Researcher: The binder covers a loop-rich surface of a NUDIX domain protein from Rhodobacterales, along with nearby strands and a short helical stretch.

The target sequence is: MTFSGAKLALFLGQKIVVILRDDKPDIPYPGHWDLPGGGREQEESPEVCALRETEEEIGLQLAPSDLVWSRRYSRPRGYVWFFVSHQPAGLVSDIRLGSEGQRWALMDPREYCEHPLAVPHFAEQLSGYLSEARA

The starting design, a 79-residue minibinder, is: QAGEPLTAAQRAALEDFARRTSDPELRALIEQVLAGEISADEMIDKLEEQREASKGQGEPHRRAERNLRSMEEIVFGMA

Computed backbone of the complex, before any changes:
Amino acid sequence: MTFSGAKLALFLGQKIVVILRDDKPDIPYPGHWDLPGGGREQEESPEVCALRETEEEIGLQLAPSDLVWSRRYSRPRGYVWFFVSHQPAGLVSDIRLGSEGQRWALMDPREYCEHPLAVPHFAEQLSGYLSEARA
Amino acid sequence: QAGEPLTAAQRAALEDFARRTSDPELRALIEQVLAGEISADEMIDKLEEQREASKGQGEPHRRAERNLRSMEEIVFGMA
């Protein structure tokens, strides 16, 4: 079964890294808060996809063993993957914003889930993780 | 999500996209979906046909690919 993309909820301490999407025409969710991640390239695994996109977008190099939770979601043309990683808060000093997106921020995960400018799909998926983590 | 109604968030995203897009054919498709004249899946199928039909045509093909990807992000929640 193929997959088309992967996203990462990256916790640095108790907050997640979010990326402000460009505010331009002809892209979906302009000016919304997004998570690291993106579309599949070549024959990479979902884990490699999420990690490659994270390095490209915010400059952080993580390993597959750093991904501690995952879910896949069925779509008409395959799956999308949602990963979670928990890293030390100090890693924030290593962030380097890539060429896409306007800026990055650290956001409380509950705030993201309720934020009017969060990308709705990822707010829902993060809410699922937070509910499972408390159970 | 074949056949499922648009969520409020998806509807809002399609409305915003249609308002801002520079592509009148894409705008017309989105408006048909919003009016209930075609389904979101039918729109995706038409965009896929346009991508295939434009293969090898340079900028028209790149535009067709962008349109398809953008609508898949809204409709299917893709990255």
């Amino acid at each position: 079964m193929t997959f088309s993309g992967a996203k990462l909820a990256l916790f640095l301490g108790q907050k997640i890294v979010v990326i402000l999407r460009d505010d331009k025409p002809d892209i979906p969710y302009p000016g919304h808060w997004d998570l690291p991640g993106g579309g599949r390239e070549q024959e990479e695994s979902p884990e490699v996809c999420a990690l490659r996109e994270t390095e490209e977008e915010i400059g952080l190099q993580l390993a597959p063993s750093d991904l501690v939770w995952s879910r896949r979601y069925s779509r008409p043309r395959g799956y999308v993957w949602f990963f979670v990683s928990h890293q030390p808060a100090g890693l924030v000093s290593d962030i380097r914003l890539g060429s896409e997106g306007q800026r990055w921020a650290l956001m409380d995960p509950r705030e993201y889930c309720e934020h009017p400018l969060a990308v709705p799909h990822f707010a829902e998926q993060l809410s699922g993780y937070l509910s499972e983590a408390r159970a | 999500q074949a056949g499922e109604p648009l969520t409020a968030a998806q509807r809002a995203a399609l409305e915003d996209f249609a308002r801002r897009t520079s592509d009148p054919e894409l705008r017309a498709l989105i408006e048909q979906v919003l009016a209930g004249e075609i389904s979101a899946d039918e729109m995706i199928d038409k965009l896929e046909e346009q991508r295939e039909a434009s293969k090898g045509q340079g900028e028209p093909h790149r535009r067709a690919e962008r349109n398809l990807r953008s609508m898949e992000e809204i409709v299917f929640g893709m990255a």

Modeller: Structures and outcomes here all come from computation, with no binding measured. Each round is compared with the reference, the best design so far.

Researcher: Round 1 makes F17Q, Q57K and A79F in the binder. F17 rests on target D26, I27 and P28, loop residue Q57 has no steady contact, and terminal A79 meets target G5, K7 and G38.

Modeller: The modelled interaction gets much weaker, with no reliable placement of the binder. Losing one ring or crowding in another could be responsible.

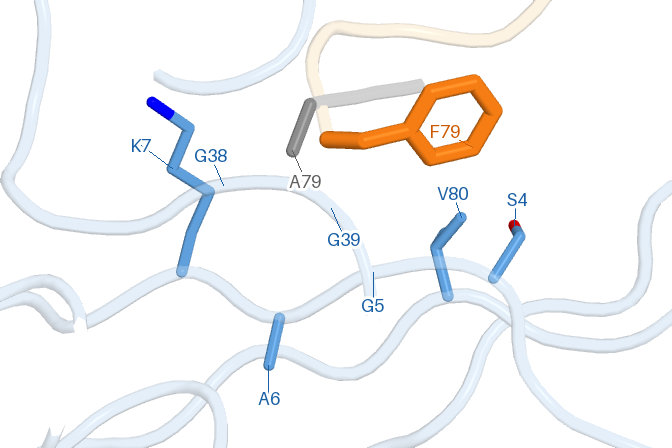
A79F near target G5, K7 and G38, with the old side chain gray, the new one orange and target residues blue. These views use one predicted model apiece and draw its polar contacts as dashes; a bond that most other predictions lack is treated as absent in the text.

Researcher: Round 2 tries R20K, S22K and E73Y. R20 pairs with target D23 and touches P25 and P30, S22 hydrogen-bonds to target D26, and E73 pairs with target R21.

Modeller: The predicted interaction weakens. Y73 hydrogen-bonds to target R21 and D34 and adds packing, but K20 only grazes the prolines and K22 loses its partner. Giving up both salt bridges may outweigh the gains.

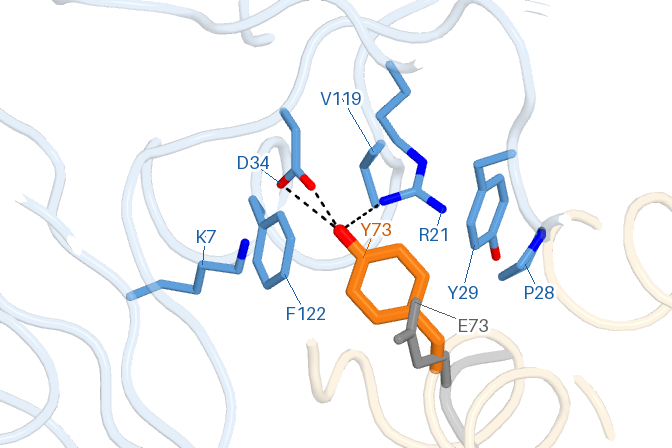
E73Y among target R21, P28, Y29 and D34.

Researcher: Round 3 is A9E, in helix 1, where alanine touches target P120.

Modeller: The modelled interaction gets stronger, and A9E joins the reference. Glutamate reaches target Y29 and H121 with hydrogen bonds a methyl group cannot make, which probably helps. The binder also shifts: R20 trades its salt bridge for bonds to the target backbone, and D41 bonds to target R77.

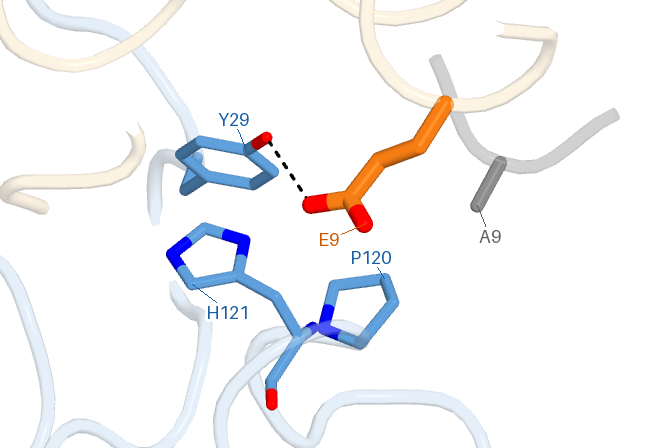
A9E beside target Y29, P120 and H121.

Researcher: Round 4 combines E48K, S70N and E73V. E48 pairs with target R77 and E73 with target R21, while S70 touches target P28 and bonds to the D26 backbone.

Modeller: A much weaker interaction is predicted. N70 keeps serine's contacts, but V73 offers only packing and K48 puts positive charge beside target R77. Repulsion and two lost salt bridges are the likely causes.

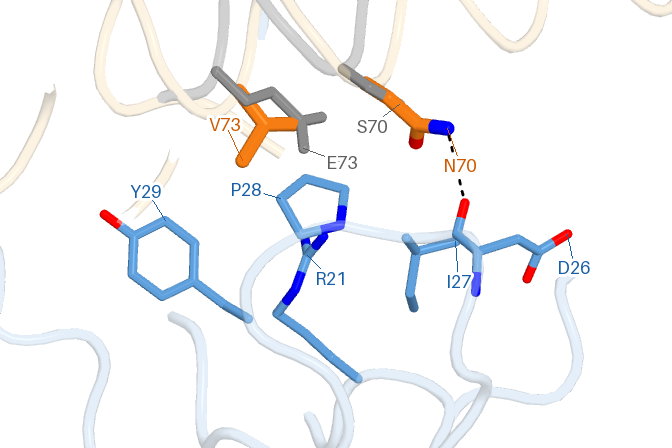
S70N and E73V near target R21, D26 and P28.

Researcher: Round 5 brings F17Y, D45Q and V75S. F17 lies on target D26 to P28, D45 pairs with target R77, and V75 touches target P76.

Modeller: The modelled interaction is far weaker, and no convincing complex forms. Each change adds polarity or removes charge at a contact, so none can be singled out.

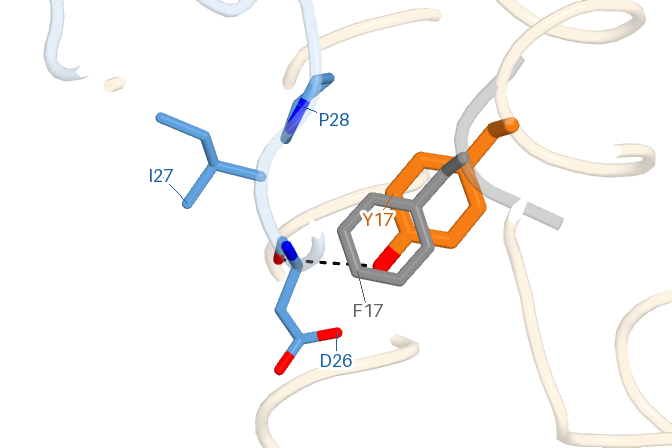
F17Y beside target D26, I27 and P28.

Researcher: Round 6 is E48D, shortening a helix 3 side chain that pairs with target R77.

Modeller: That greatly weakens the predicted interaction. Aspartate hardly reaches the arginine, the binder moves, and E9 loses its hydrogen bonds. Charge without enough reach seems insufficient here.

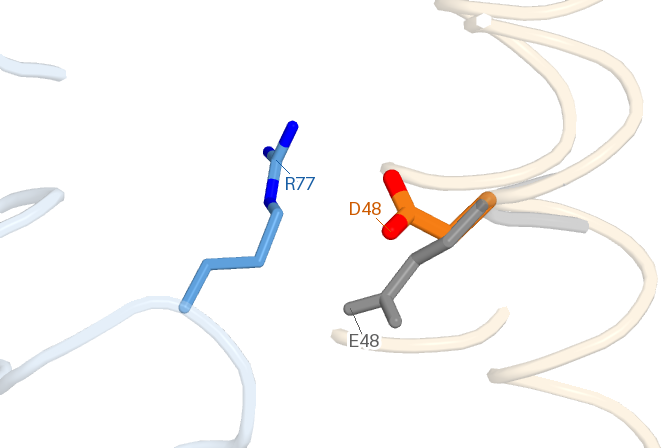
E48D near target R77, with the binders superimposed.

Researcher: Round 7 is R20F. This helix 1 arginine bonds to the backbone of target K24, P25 and I27, and touches P25 and P30.

Modeller: The modelled interaction weakens sharply. Phenylalanine keeps only P25, and binder S70 loses its bond to target D26. The loop's backbone apparently needs hydrogen-bond donors, which this ring lacks.

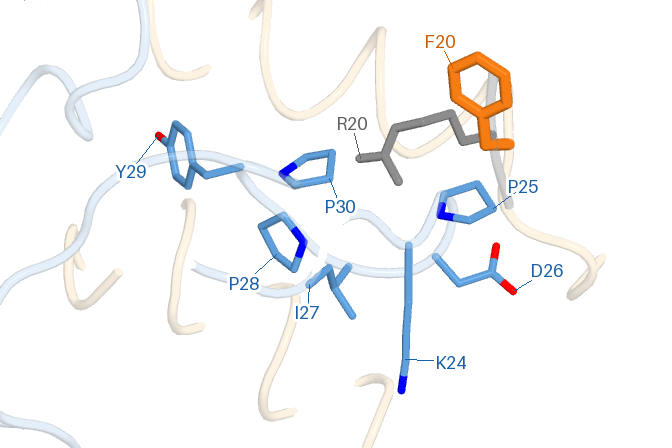
R20F along the target loop from K24 to P30.

Researcher: Round 8 makes A13G, F17W and R20M, all in helix 1. A13 touches target Y29, while F17 and R20 hold the same target loop.

Modeller: The prediction is a far weaker interaction, with no dependable pose. Glycine may loosen the helix, tryptophan may crowd the loop, and methionine lacks arginine's donors.

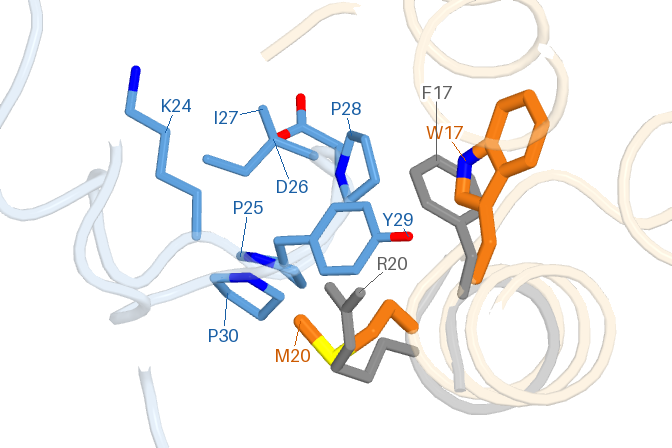
R20M and F17W, overlaid on the reference pose, near target K24 to P30.

Researcher: Round 9 is D41E, in helix 3. The aspartate holds target R77 through a salt bridge, a backbone hydrogen bond and packing.

Modeller: The modelled interaction becomes much weaker. E41 touches target P76 instead, and E9 loses its hydrogen bonds. The extra carbon probably misplaces the charge.

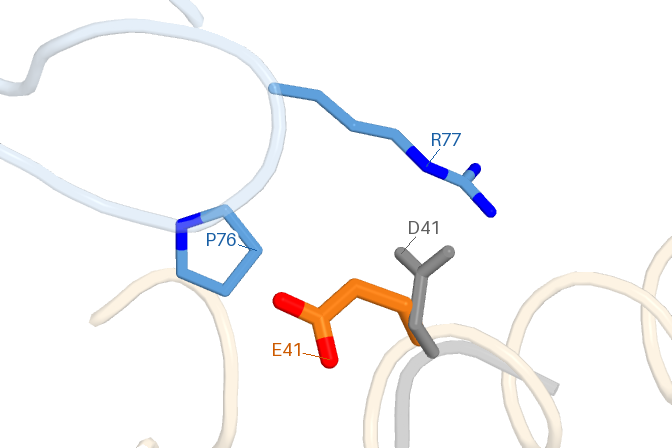
D41E beside target P76 and R77.

Researcher: Round 10 has F17A, D41K and M78L. F17 covers target D26 to P28, D41 holds target R77, and M78, in the tail, touches target S4.

Modeller: The computed interaction is weaker. L78 finds target G5, K7 and V80, but A17 loses contact and K41 sets like charge against target R77. Those costs plausibly exceed any gain in the tail.

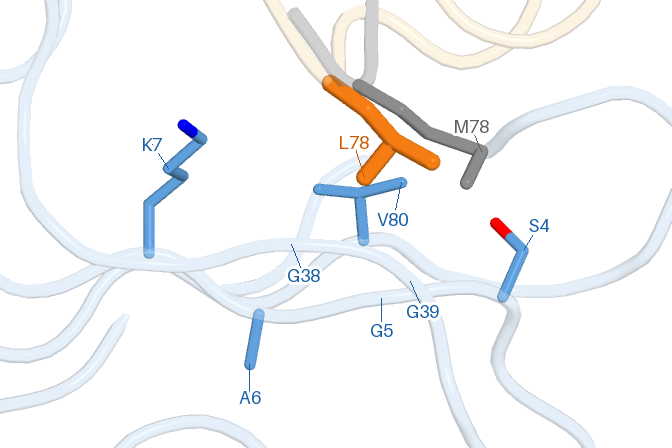
M78L near target S4, G5, K7 and V80.

Researcher: Round 11 makes E9P, D41E and E48A. E9 bonds to target Y29 and H121, and the other two pair with target R77.

Modeller: The modelled interaction gets weaker. P9 keeps only target P120, and both salt bridges go. The drop is smaller than with D41E alone, perhaps because the binder shifts and its R20, T21 and S22 gain bonds to target D23 and D26.

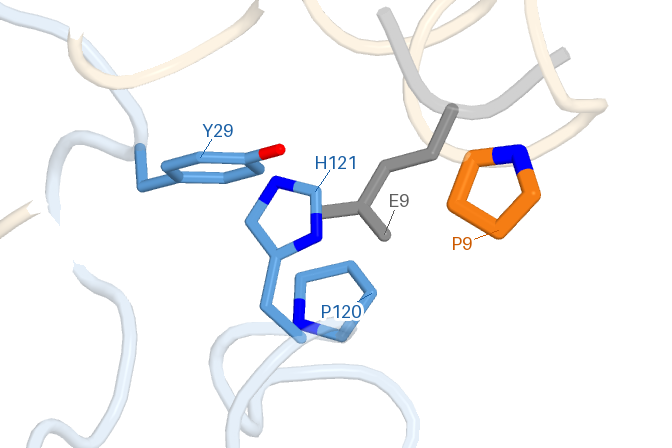
E9P near target Y29, P120 and H121.

Researcher: Round 12 is F17E by itself, replacing the ring on target D26, I27 and P28.

Modeller: The predicted interaction is much weaker, and the binder has no trustworthy position. An acid probably suits neither the nonpolar patch nor the negative D26 beside it.

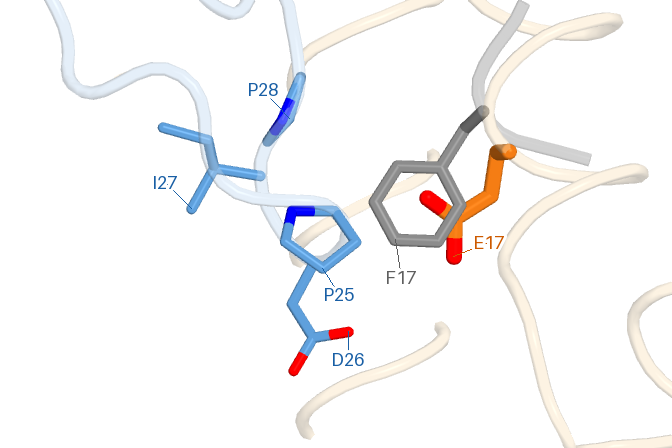
F17E facing target P25 to P28.

Researcher: Round 13 is R66K, in helix 4, where arginine just brushes target D26.

Modeller: The modelled interaction weakens. Lysine gains a salt bridge to D26, while binder S70 loses its bond to that residue's backbone. The trade may be unfavorable, though the contacts don't settle it.

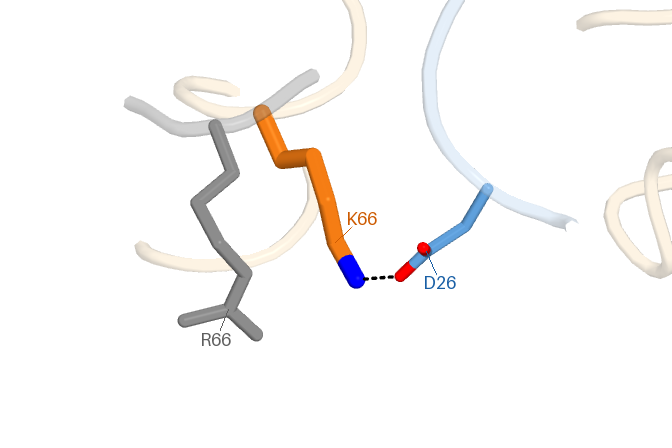
R66K beside target D26.

Researcher: Round 14 combines Q1F, E9A and I44R. Q1 has no lasting contact, E9 bonds to target Y29 and H121, and I44 leans on target R77.

Modeller: A far weaker interaction is computed, without a credible pose. The starting design docks with alanine at 9, so repulsion between R44 and target R77 is a likelier suspect, though it isn't isolated.

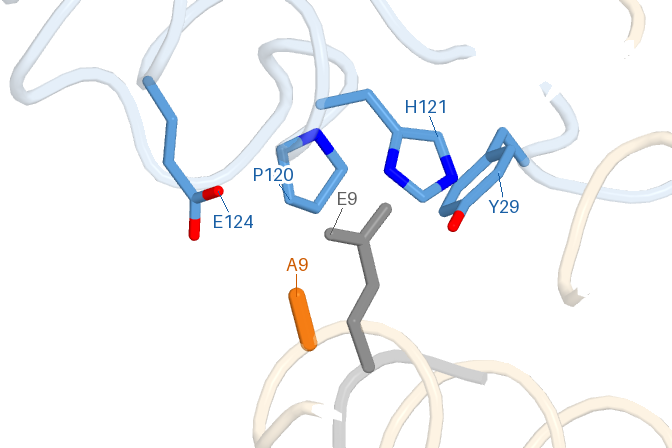
E9A near target Y29, P120 and H121.

Researcher: Round 15 makes D16L, E72L and A79V. D16 grazes target P30, E72 has no steady partner in the reference, and A79 now touches target Y29.

Modeller: The modelled interaction gets stronger, and all three are carried forward. L16 packs against target P30, L72 against target R77, and V79 among target G5, K7, G38, V80 and F122. The binder shifts, losing E9's hydrogen bonds while R20 regains target D23. Added nonpolar contact probably helps, but no single change can be credited.

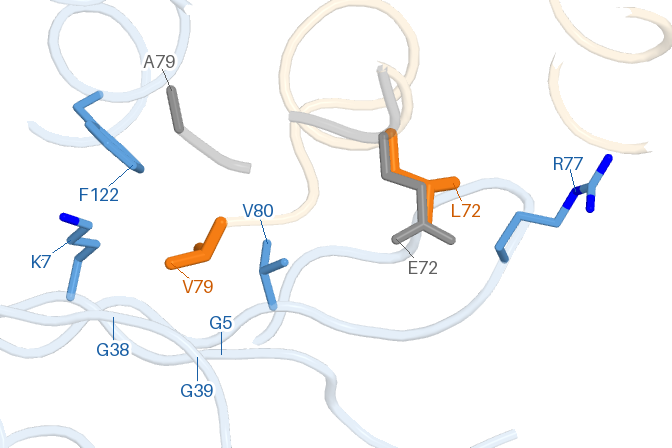
A79V and E72L near target K7, R77, V80 and F122, with the binders superimposed.

Researcher: Round 16 is R51V, at a helix 3 position with no steady target contact.

Modeller: The predicted interaction weakens greatly. Valine makes no contact either, and binder V79 loses target F122. That explains little, though valine's poor fit to helices could matter.

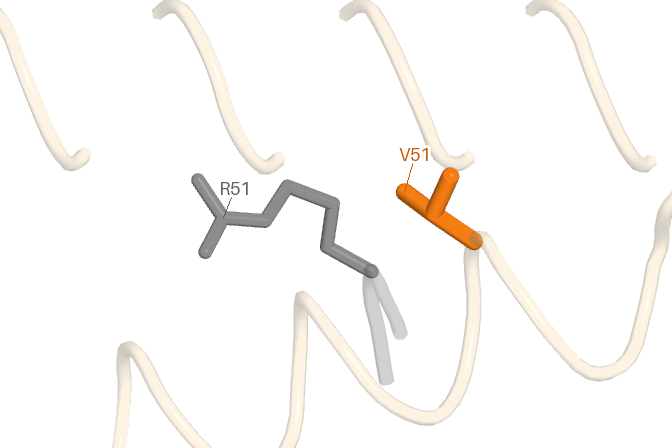
R51V, with no target residue close enough to draw.

Researcher: Round 17 is V33L, in helix 2, also away from the target.

Modeller: The modelled interaction is much weaker, and no firm pose emerges. Interface contacts can't explain this; leucine may disturb the binder's own packing.

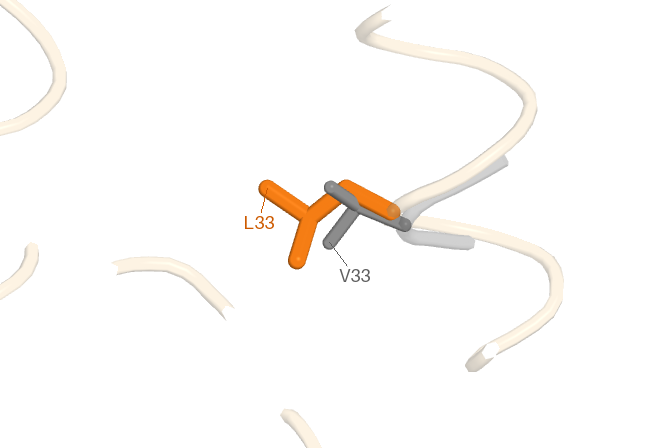
V33L overlaid on the reference pose, with no target residue nearby.

Researcher: Round 18 brings Q1N, D41E and M43L. Of these, only D41 steadily contacts the target, at R77.

Modeller: The computed interaction gets far weaker, with the binder's placement uncertain. D41E is harmful alone in round 9, so it may well contribute here.

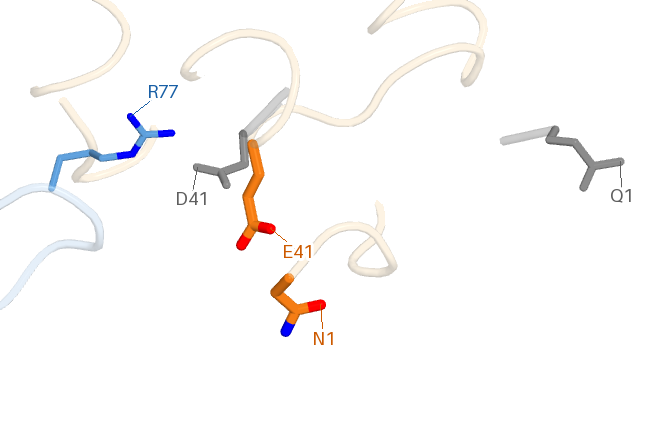
D41E and Q1N overlaid on the reference pose, with target R77.

Researcher: Which design comes out best?

Modeller: The round 15 design, carrying A9E, D16L, E72L and A79V. Its modelled interaction is much stronger than the starting design's, and its interface is predicted with confidence.

Its sequence is: QAGEPLTAEQRAALELFARRTSDPELRALIEQVLAGEISADEMIDKLEEQREASKGQGEPHRRAERNLRSMLEIVFGMV

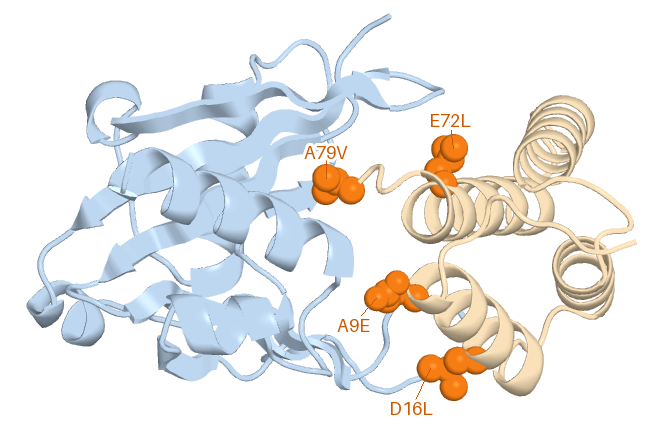
The whole final complex, target pale blue and binder pale orange, with side chains that differ from the start as orange spheres.

Researcher: What does this target want from a binder?

Modeller: Along the target loop from D23 to P30, the predictions favor binder F17 for nonpolar packing, R20 for charge and hydrogen bonding, and small hydroxyl residues T21 and S22 at target D26. Around target R77, they favor acids of the right length, binder D41, D45 and E48, with I44 and L72 packing alongside. Binder E73 supplies the charge opposite target R21.

Glutamate is favored at binder position 9, although its hydrogen bonds don't persist in the final pose. L16, L72 and V79 are favored as a nonpolar set, with the valine filling the space near target K7 and F122.

The predictions argue against positive charge near target R77, swapping aspartate and glutamate at binder positions 41 or 48, and replacing F17 or R20. They also warn against treating binder V33 and R51 as free to change just because they don't touch the target.